The target was the Vibrio heat shock protein HslJ, with the sequence: MKLSSKALLATMSLPFVIAGCSTMKPQQDITAADLQNHRWELVNINGQDFNPTARQKRPFIQINDTLKTSGNAGCNNFIGQGELKDNQFRVDKMGMTMKMCIGDIMDFEQSISQALQEWSSLTLDGDKLIIETEVNTLTYQLNDANQ

The starting design was an 89-residue minibinder: MSIKEKFLELIKKLGPEEYKNATVKIIWEKDGSKLLLAKLKKGIPLVYSVKDGEGELVLFITDNPENAQELAAMEYPDAKEDIEEALSQ

The two are predicted to dock like this:
Amino acid sequence: MKLSSKALLATMSLPFVIAGCSTMKPQQDITAADLQNHRWELVNINGQDFNPTARQKRPFIQINDTLKTSGNAGCNNFIGQGELKDNQFRVDKMGMTMKMCIGDIMDFEQSISQALQEWSSLTLDGDKLIIETEVNTLTYQLNDANQ
Amino acid sequence: MSIKEKFLELIKKLGPEEYKNATVKIIWEKDGSKLLLAKLKKGIPLVYSVKDGEGELVLFITDNPENAQELAAMEYPDAKEDIEEALSQ
């Protein structure tokens, strides 16, 4: 077949430009200042809206001037050293209180604490902070209202 | 069994090994809640909370005493001054 040898010569001028993919992640660079000295309150966990009962606190995160991170993971309060790198975030050496609460709040707490102790990807979408790992997605709402 | 003895048994069972012989004292008390401090002669203090009749236990496991202080104060804001005094020793 005469076409196979000539087709081979004609395609040699066509490099595989697959490595030149122009798919850029449209991602905002998140600075420490974007996170610091705000109250971030949990509003959604793994696609489920979070509505605490009257006897429960709404889970939240606060990050201070040295990235020390504290808050409530559902039942228990936590504190640790935050680290921010390339839009990834982790709370290192996280200490928690060890209360026992009744109900599914302990399952939510396990998901929240696991996501915070791992390296997670951060996204800011307006006043929402999204914290994402392979297994958990947490959406926090900015709430600096001090009233 | 006294509250201090119950607390020491929990530390021996669940807590860090070095705290099995810690001294324990009640550093704050209100409305049936007690806040206990487990302290080594040298080392990072460990602060616990116990409610009478419920046995709620709050562990602060950190290598930073200020973090232990902040966690305890978040849980017991009325005890903030007592916690600060106890941990400043």

The site comprised the target's strand residues Lys68, Gly71, Asn77 to Ile79 and Gly95 to Met98, along with Lys99 and Met100 in a loop. In the starting design, the binder's fourth strand lay against target Thr97, Met98 and Lys99. Its third helix covered target Gly71 and Asn77 to Ile79 and formed salt bridges with target Lys68 and Lys99. All structures and binding effects described here were computed rather than measured.

In round 1, introducing S33T into the binder left its predicted affinity for the target about the same. Neither serine nor threonine at this position in the second strand made lasting contact with the target, so the added methyl group presumably had little to act on. The substitution was not kept.

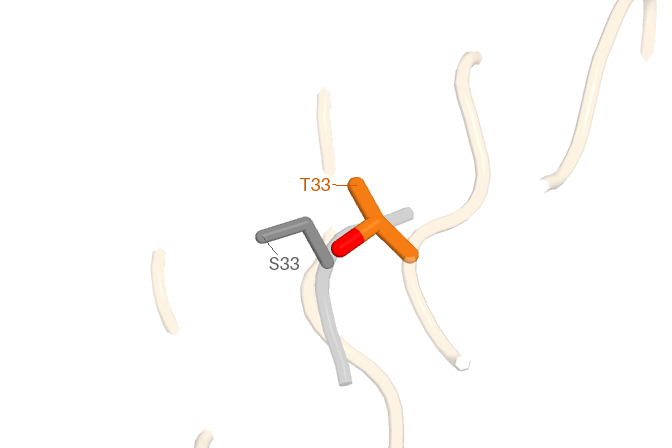
Close-up of S33T, with the old side chain in gray and the new one in orange; target residues, blue in these close-ups, are here too distant to be drawn. Dashes in these pictures mark polar contacts in a single prediction; some don't hold up in repeat predictions, and the text doesn't count them.

The predicted effect of E75Y, in round 2, was weaker binding. Binder Glu75, on the third helix, had hydrogen-bonded to target Asn77 and rested against target Lys99, with which it formed a salt bridge. Tyrosine can make hydrogen bonds, but it is bulkier and has no negative charge to offer a lysine. The variant could not be placed reliably on the target, so this explanation is inferred from the old contacts. Glu75 stayed.

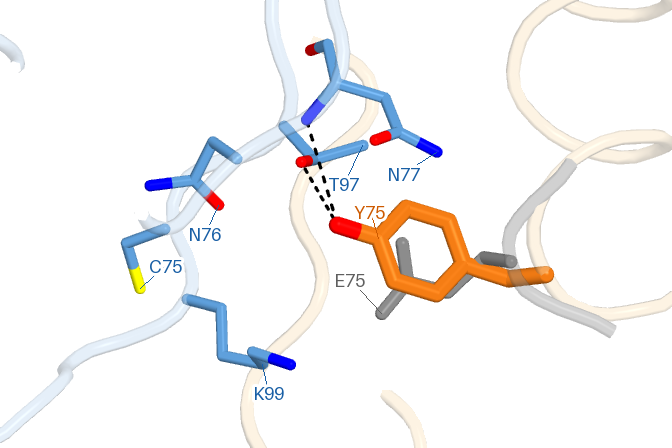
E75Y, shown with target residues including Asn77, Thr97 and Lys99.

According to the prediction for round 3, L71D made the binder worse at holding the target. Binder Leu71, also on the third helix, had nestled against target Asn77, Phe78 and Ile79. The position of the aspartate variant was uncertain, but a short, charged side chain would probably pay heavily for shedding water beside this largely nonpolar patch. The substitution was dropped.

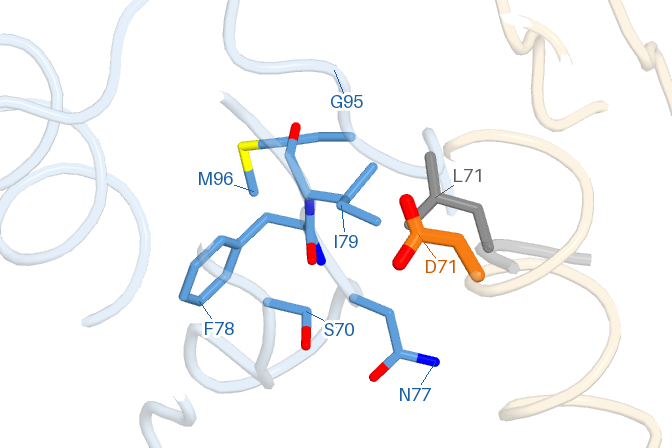
L71D, with the variant laid onto the earlier design's pose, among target residues including Asn77, Phe78 and Ile79.

With L71G, in round 4, the modelled complex seemed more loosely bound, and no dependable arrangement emerged. Glycine brings no charge, but it removes the side chain that had met target Asn77, Phe78 and Ile79, and it tends to destabilize helices. Either effect could have contributed, and leucine was retained.

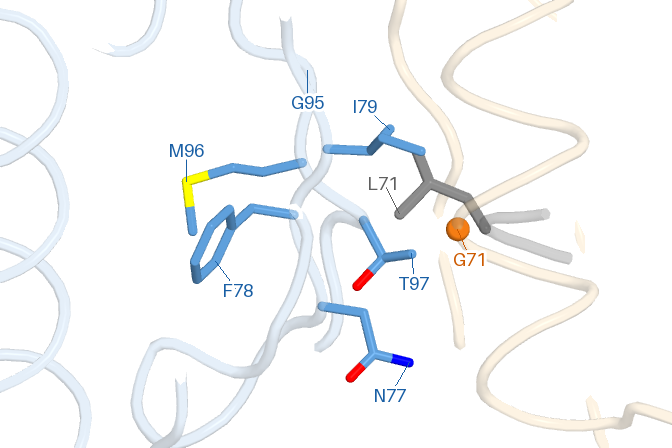
L71G beside target Asn77 to Ile79 and Gly95 to Thr97.

In round 5, M74A was predicted to come out behind the best design so far, which was still the starting design. Binder Met74 had reached from the third helix to target Gly71 and Asn77. A glycine leaves room on the surface of a strand, and a long, flexible methionine is well suited to filling it. Alanine was probably too short, although its contacts could not be established. Met74 was kept.

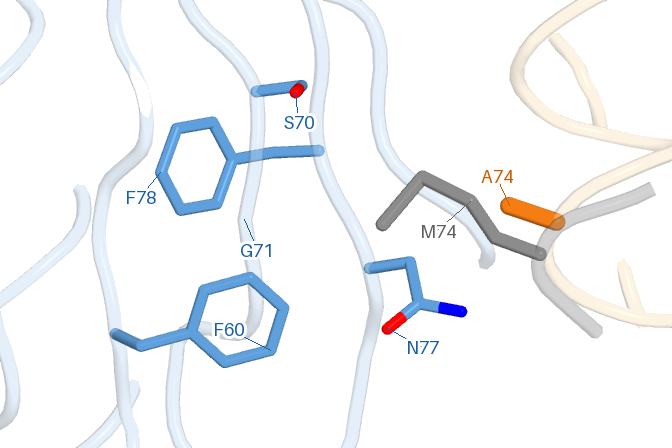
M74A, shown with target residues including Ser70, Gly71 and Asn77.

Introducing E75R in round 6 lowered the binder's predicted affinity. The substitution put a positive charge where glutamate had paired with target Lys99 and hydrogen-bonded to target Asn77. Repulsion was plausible, though there was no trustworthy structure to show it. Since neutral tyrosine had also fallen behind, the simplest shared explanation was loss of the carboxylate. The starting design remained in place.

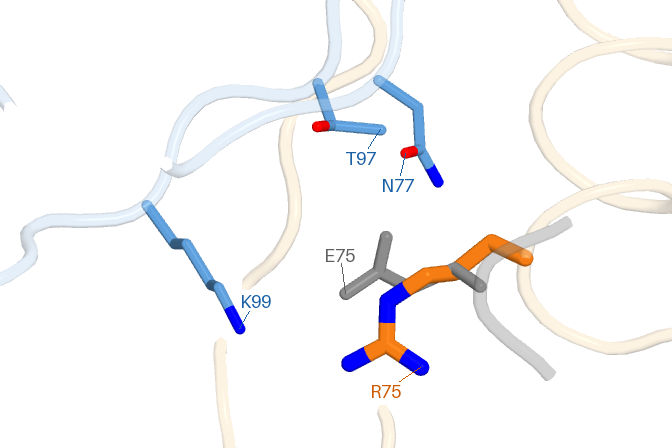
E75R beside target Asn77, Thr97 and Lys99.

In round 7, the computed effect of F60I was stronger binding. Binder Phe60, on the fourth strand, had leaned on target Thr97, whereas isoleucine only grazed target Met96 and Thr97. A salt bridge between binder Asp63 and target Lys93 also disappeared, so the contacts did not explain the gain. One possibility is that isoleucine, whose beta-branched side chain favors strands, steadied this part of the binder. F60I was carried forward.

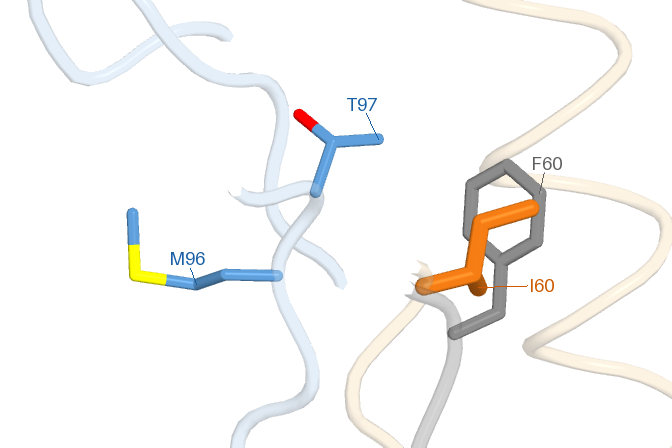
F60I beside target Met96 and Thr97.

Round 8 applied E75R to the design containing Ile60, and according to the prediction it made the binder far worse at holding the target. Binder Glu75 had still been engaging target Asn77 and Lys99, and once more the arginine variant had no clear placement. Seeing a loss in both backgrounds supported the inference that this position suited an acidic partner for the target's lysine. The substitution was discarded.

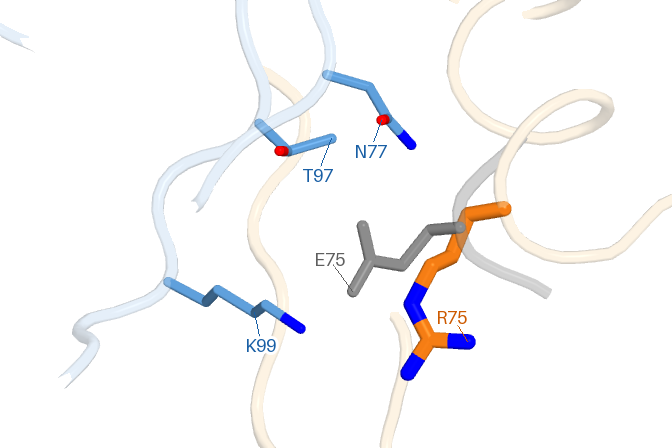
E75R, with target Asn77, Thr97 and Lys99 drawn.

With V47F, in round 9, the modelled complex seemed more tightly bound. Neither valine nor phenylalanine at this position in the binder's third strand stayed in contact with the target, so no direct interaction accounted for the result. The larger ring may have altered packing within the binder itself. V47F joined F60I in the best design so far.

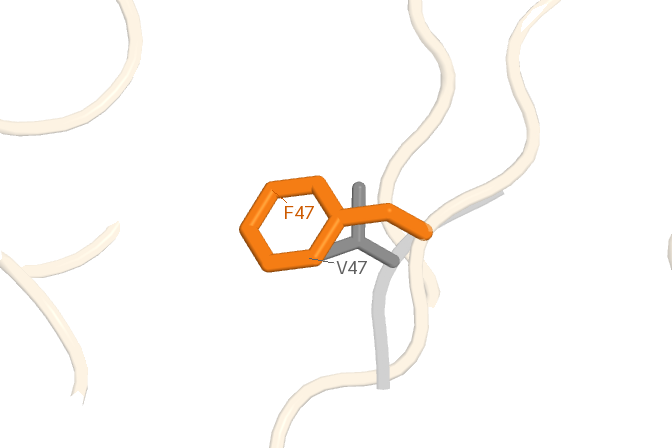
V47F, with no target residue near enough to be drawn.

In round 10, L10E/L59Y was predicted to come out ahead of the best design so far. Binder position 10, in the first helix, had no persistent contact with the target before or after. At position 59, on the fourth strand, leucine had both packed against target Met98 and shared a backbone hydrogen bond with it; tyrosine showed only the hydrogen bond in this round. Such bonds join main-chain atoms and can therefore survive a change of side chain. No new contact explained the gain, and neither substitution was tried alone, so neither could be given the credit. Both were carried forward.

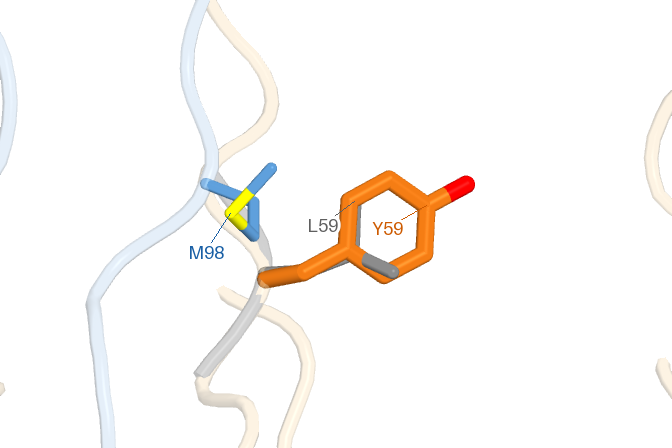
L59Y beside target Met98.

Introducing L71Y in round 11 sharply lowered the predicted affinity. By this stage binder Leu71 touched target Gly95, Met96 and Thr97 as well as Asn77, Phe78 and Ile79, spanning both stretches of the site. The tyrosine variant could not be positioned with confidence. Its large, rigid ring and polar hydroxyl probably fitted poorly in a space that accommodated leucine, and it was not kept.

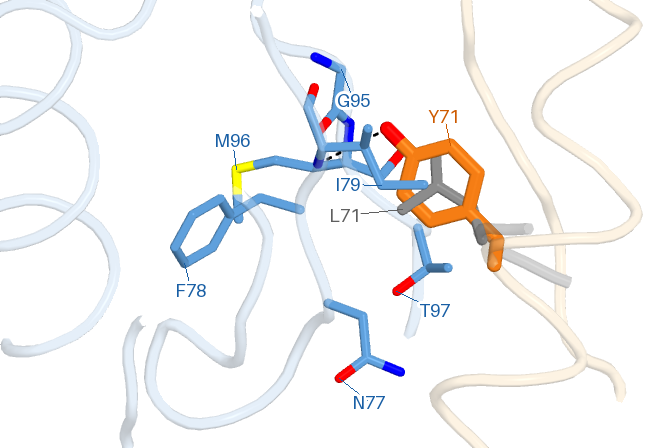
L71Y among target Asn77 to Ile79 and Gly95 to Thr97.

The expected effect of L71N, in round 12, was much weaker binding. Asparagine is nearer to leucine in size, but it offers a polar amide to the surface around target Phe78, Ile79 and Met96. Its own contacts were uncertain. Taken with the aspartate, glycine and tyrosine results, the loss suggested that both nonpolar character and shape mattered here. Binder Leu71 stayed.

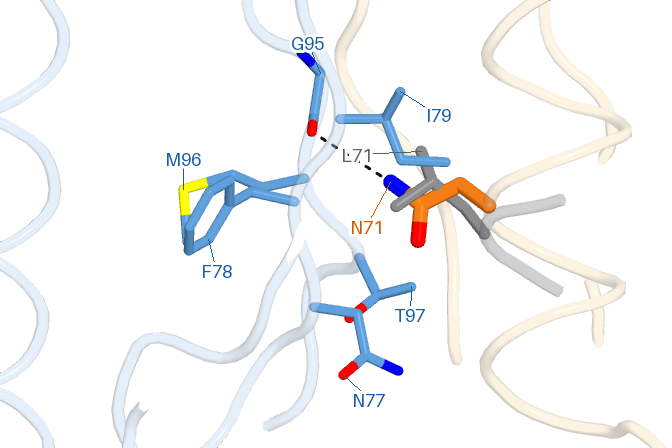
L71N, shown with target Asn77 to Ile79 and Gly95 to Thr97.

According to the prediction for round 13, V58A made the binder far worse at holding the target. Binder Val58, on the fourth strand, had lain against target Thr97 and Lys99. Alanine kept only the contact with Lys99, and binder Met74 also lost its contact with target Ile79. Trimming the valine may thus have loosened the fit of the helix as well as the strand. The substitution was dropped.

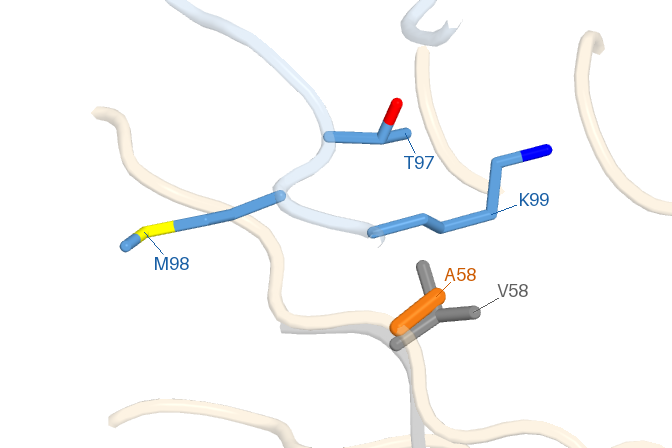
V58A beside target Thr97, Met98 and Lys99.

With I61L/L71V, in round 14, the modelled complex seemed much more loosely bound. At binder position 61, on the fourth strand, leucine preserved isoleucine's backbone hydrogen bond to target Met96 and its packing against target Met98. At position 71, the shorter valine still met target Phe78, Ile79, Gly95 and Met96 but no longer reached Asn77 or Thr97.

Nearby contacts shifted too. Binder Asn67 exchanged its hydrogen bond to target Lys68 for bonds to the backbone of target Ile79 and Lys93, while target Thr97 lost contact with binder Ile60 and gained it with binder Glu75. A poorer fit of valine would agree with the other results at position 71, but the effect of I61L could not be separated from it. Neither substitution was kept.

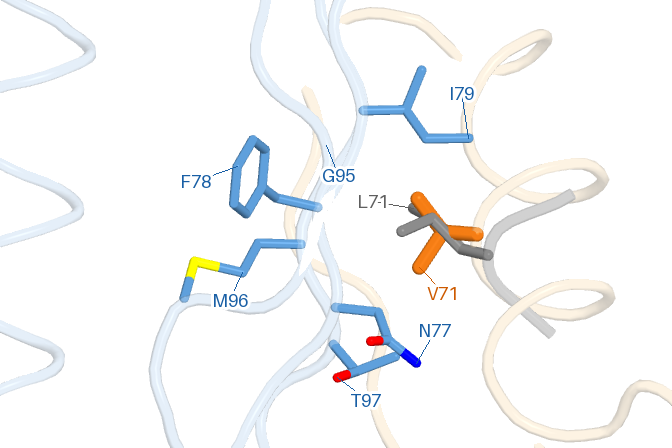
L71V among target Asn77 to Ile79 and Gly95 to Thr97.

In round 15, L57F was expected to finish behind the best design so far. Binder Leu57, on the fourth strand, had only brushed target Met98 and Lys99, and phenylalanine brushed Met98 alone. So small a change in contact did not readily explain the loss, though the ring may have been harder to accommodate within the binder. Leu57 was retained.

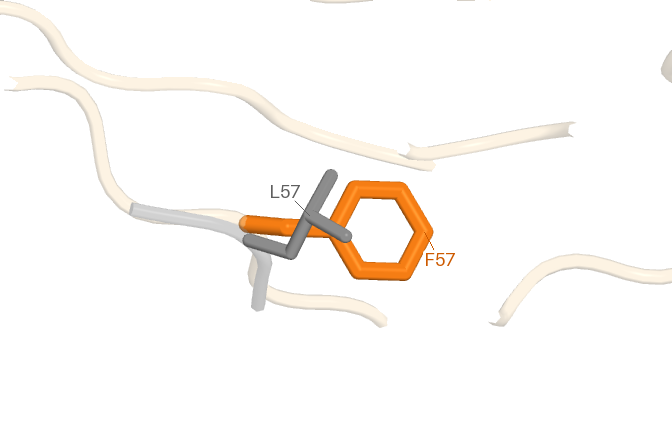
L57F, with no target residue close enough to be shown.

Introducing Q69K in round 16 raised the binder's predicted affinity. Although position 69 belonged to the third helix, neither glutamine nor lysine there touched the target consistently. The only contact change was that binder Ile60 eased away from target Thr97, which offered no clear reason for the gain. An indirect effect on surface charge or helix stability was possible. Q69K was carried forward.

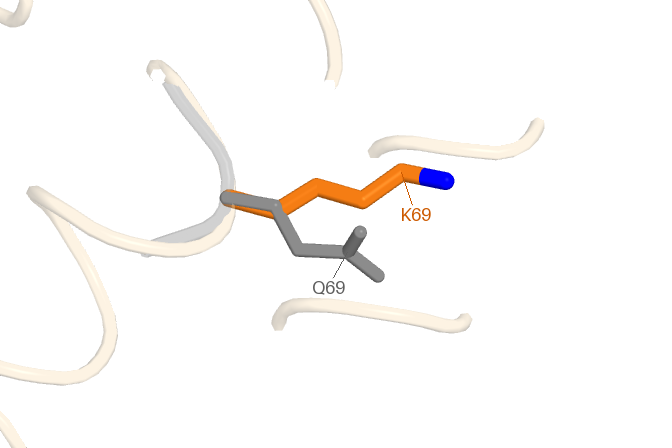
Q69K, with the target's residues too distant to be drawn.

The predicted effect of I60N, in round 17, was much weaker binding. Binder Ile60 had made light contact with target Met96 and Thr97, whereas asparagine made none that lasted, and binder Met74 lost its contact with target Ile79. Isoleucine and phenylalanine are both nonpolar and comfortable in strands, while asparagine is polar and a poor strand former. Position 60 may therefore have mattered more for supporting the fourth strand than for touching the target. Ile60 stayed.

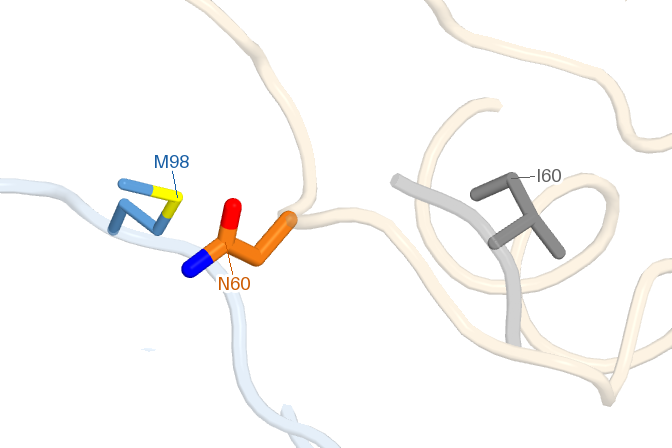
I60N, with the old binder laid onto the new pose and target Met98 drawn.

The best design overall carried L10E/V47F/L59Y/F60I/Q69K. It was predicted to bind far better than the starting design, and its interface was modelled with confidence. Its sequence was: MSIKEKFLEEIKKLGPEEYKNATVKIIWEKDGSKLLLAKLKKGIPLFYSVKDGEGELVYIITDNPENAKELAAMEYPDAKEDIEEALSQ

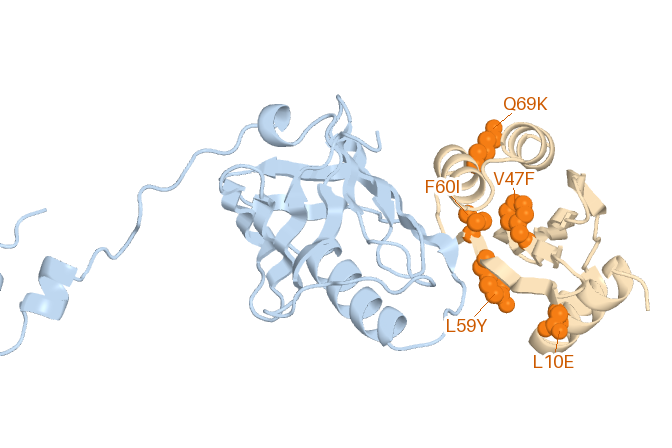
The whole final complex, with the target in pale blue, the binder in pale orange and the side chains that differ from the start as orange spheres.

Against this site on HslJ, the predictions favored a binder that presented a strand and a helix together. On the strand, binder Tyr59 and Ile61 made backbone hydrogen bonds with target Met98 and Met96, respectively, and in the final model Tyr59 also rested against Met98. Beta-branched, nonpolar side chains were preferred beside them: valine at position 58, against target Thr97 and Lys99, and isoleucine at position 60.

On the helix, the predictions favored leucine at position 71, bridging target Asn77 to Ile79 and Gly95 to Thr97, a long methionine at position 74 over target Gly71, and an acidic glutamate at position 75 for target Asn77 and Lys99. Binder Asn67 and Glu70 supplied polar partners for target Lys68, although neither was varied. Phe47 and Lys69 in the binder were also favored, apparently through indirect effects. The predictions argued against shortening binder residues 58 or 74, putting a bulky ring at 57 or a polar amide at 60, removing or reversing the charge at 75, and making residue 71 smaller, larger or more polar.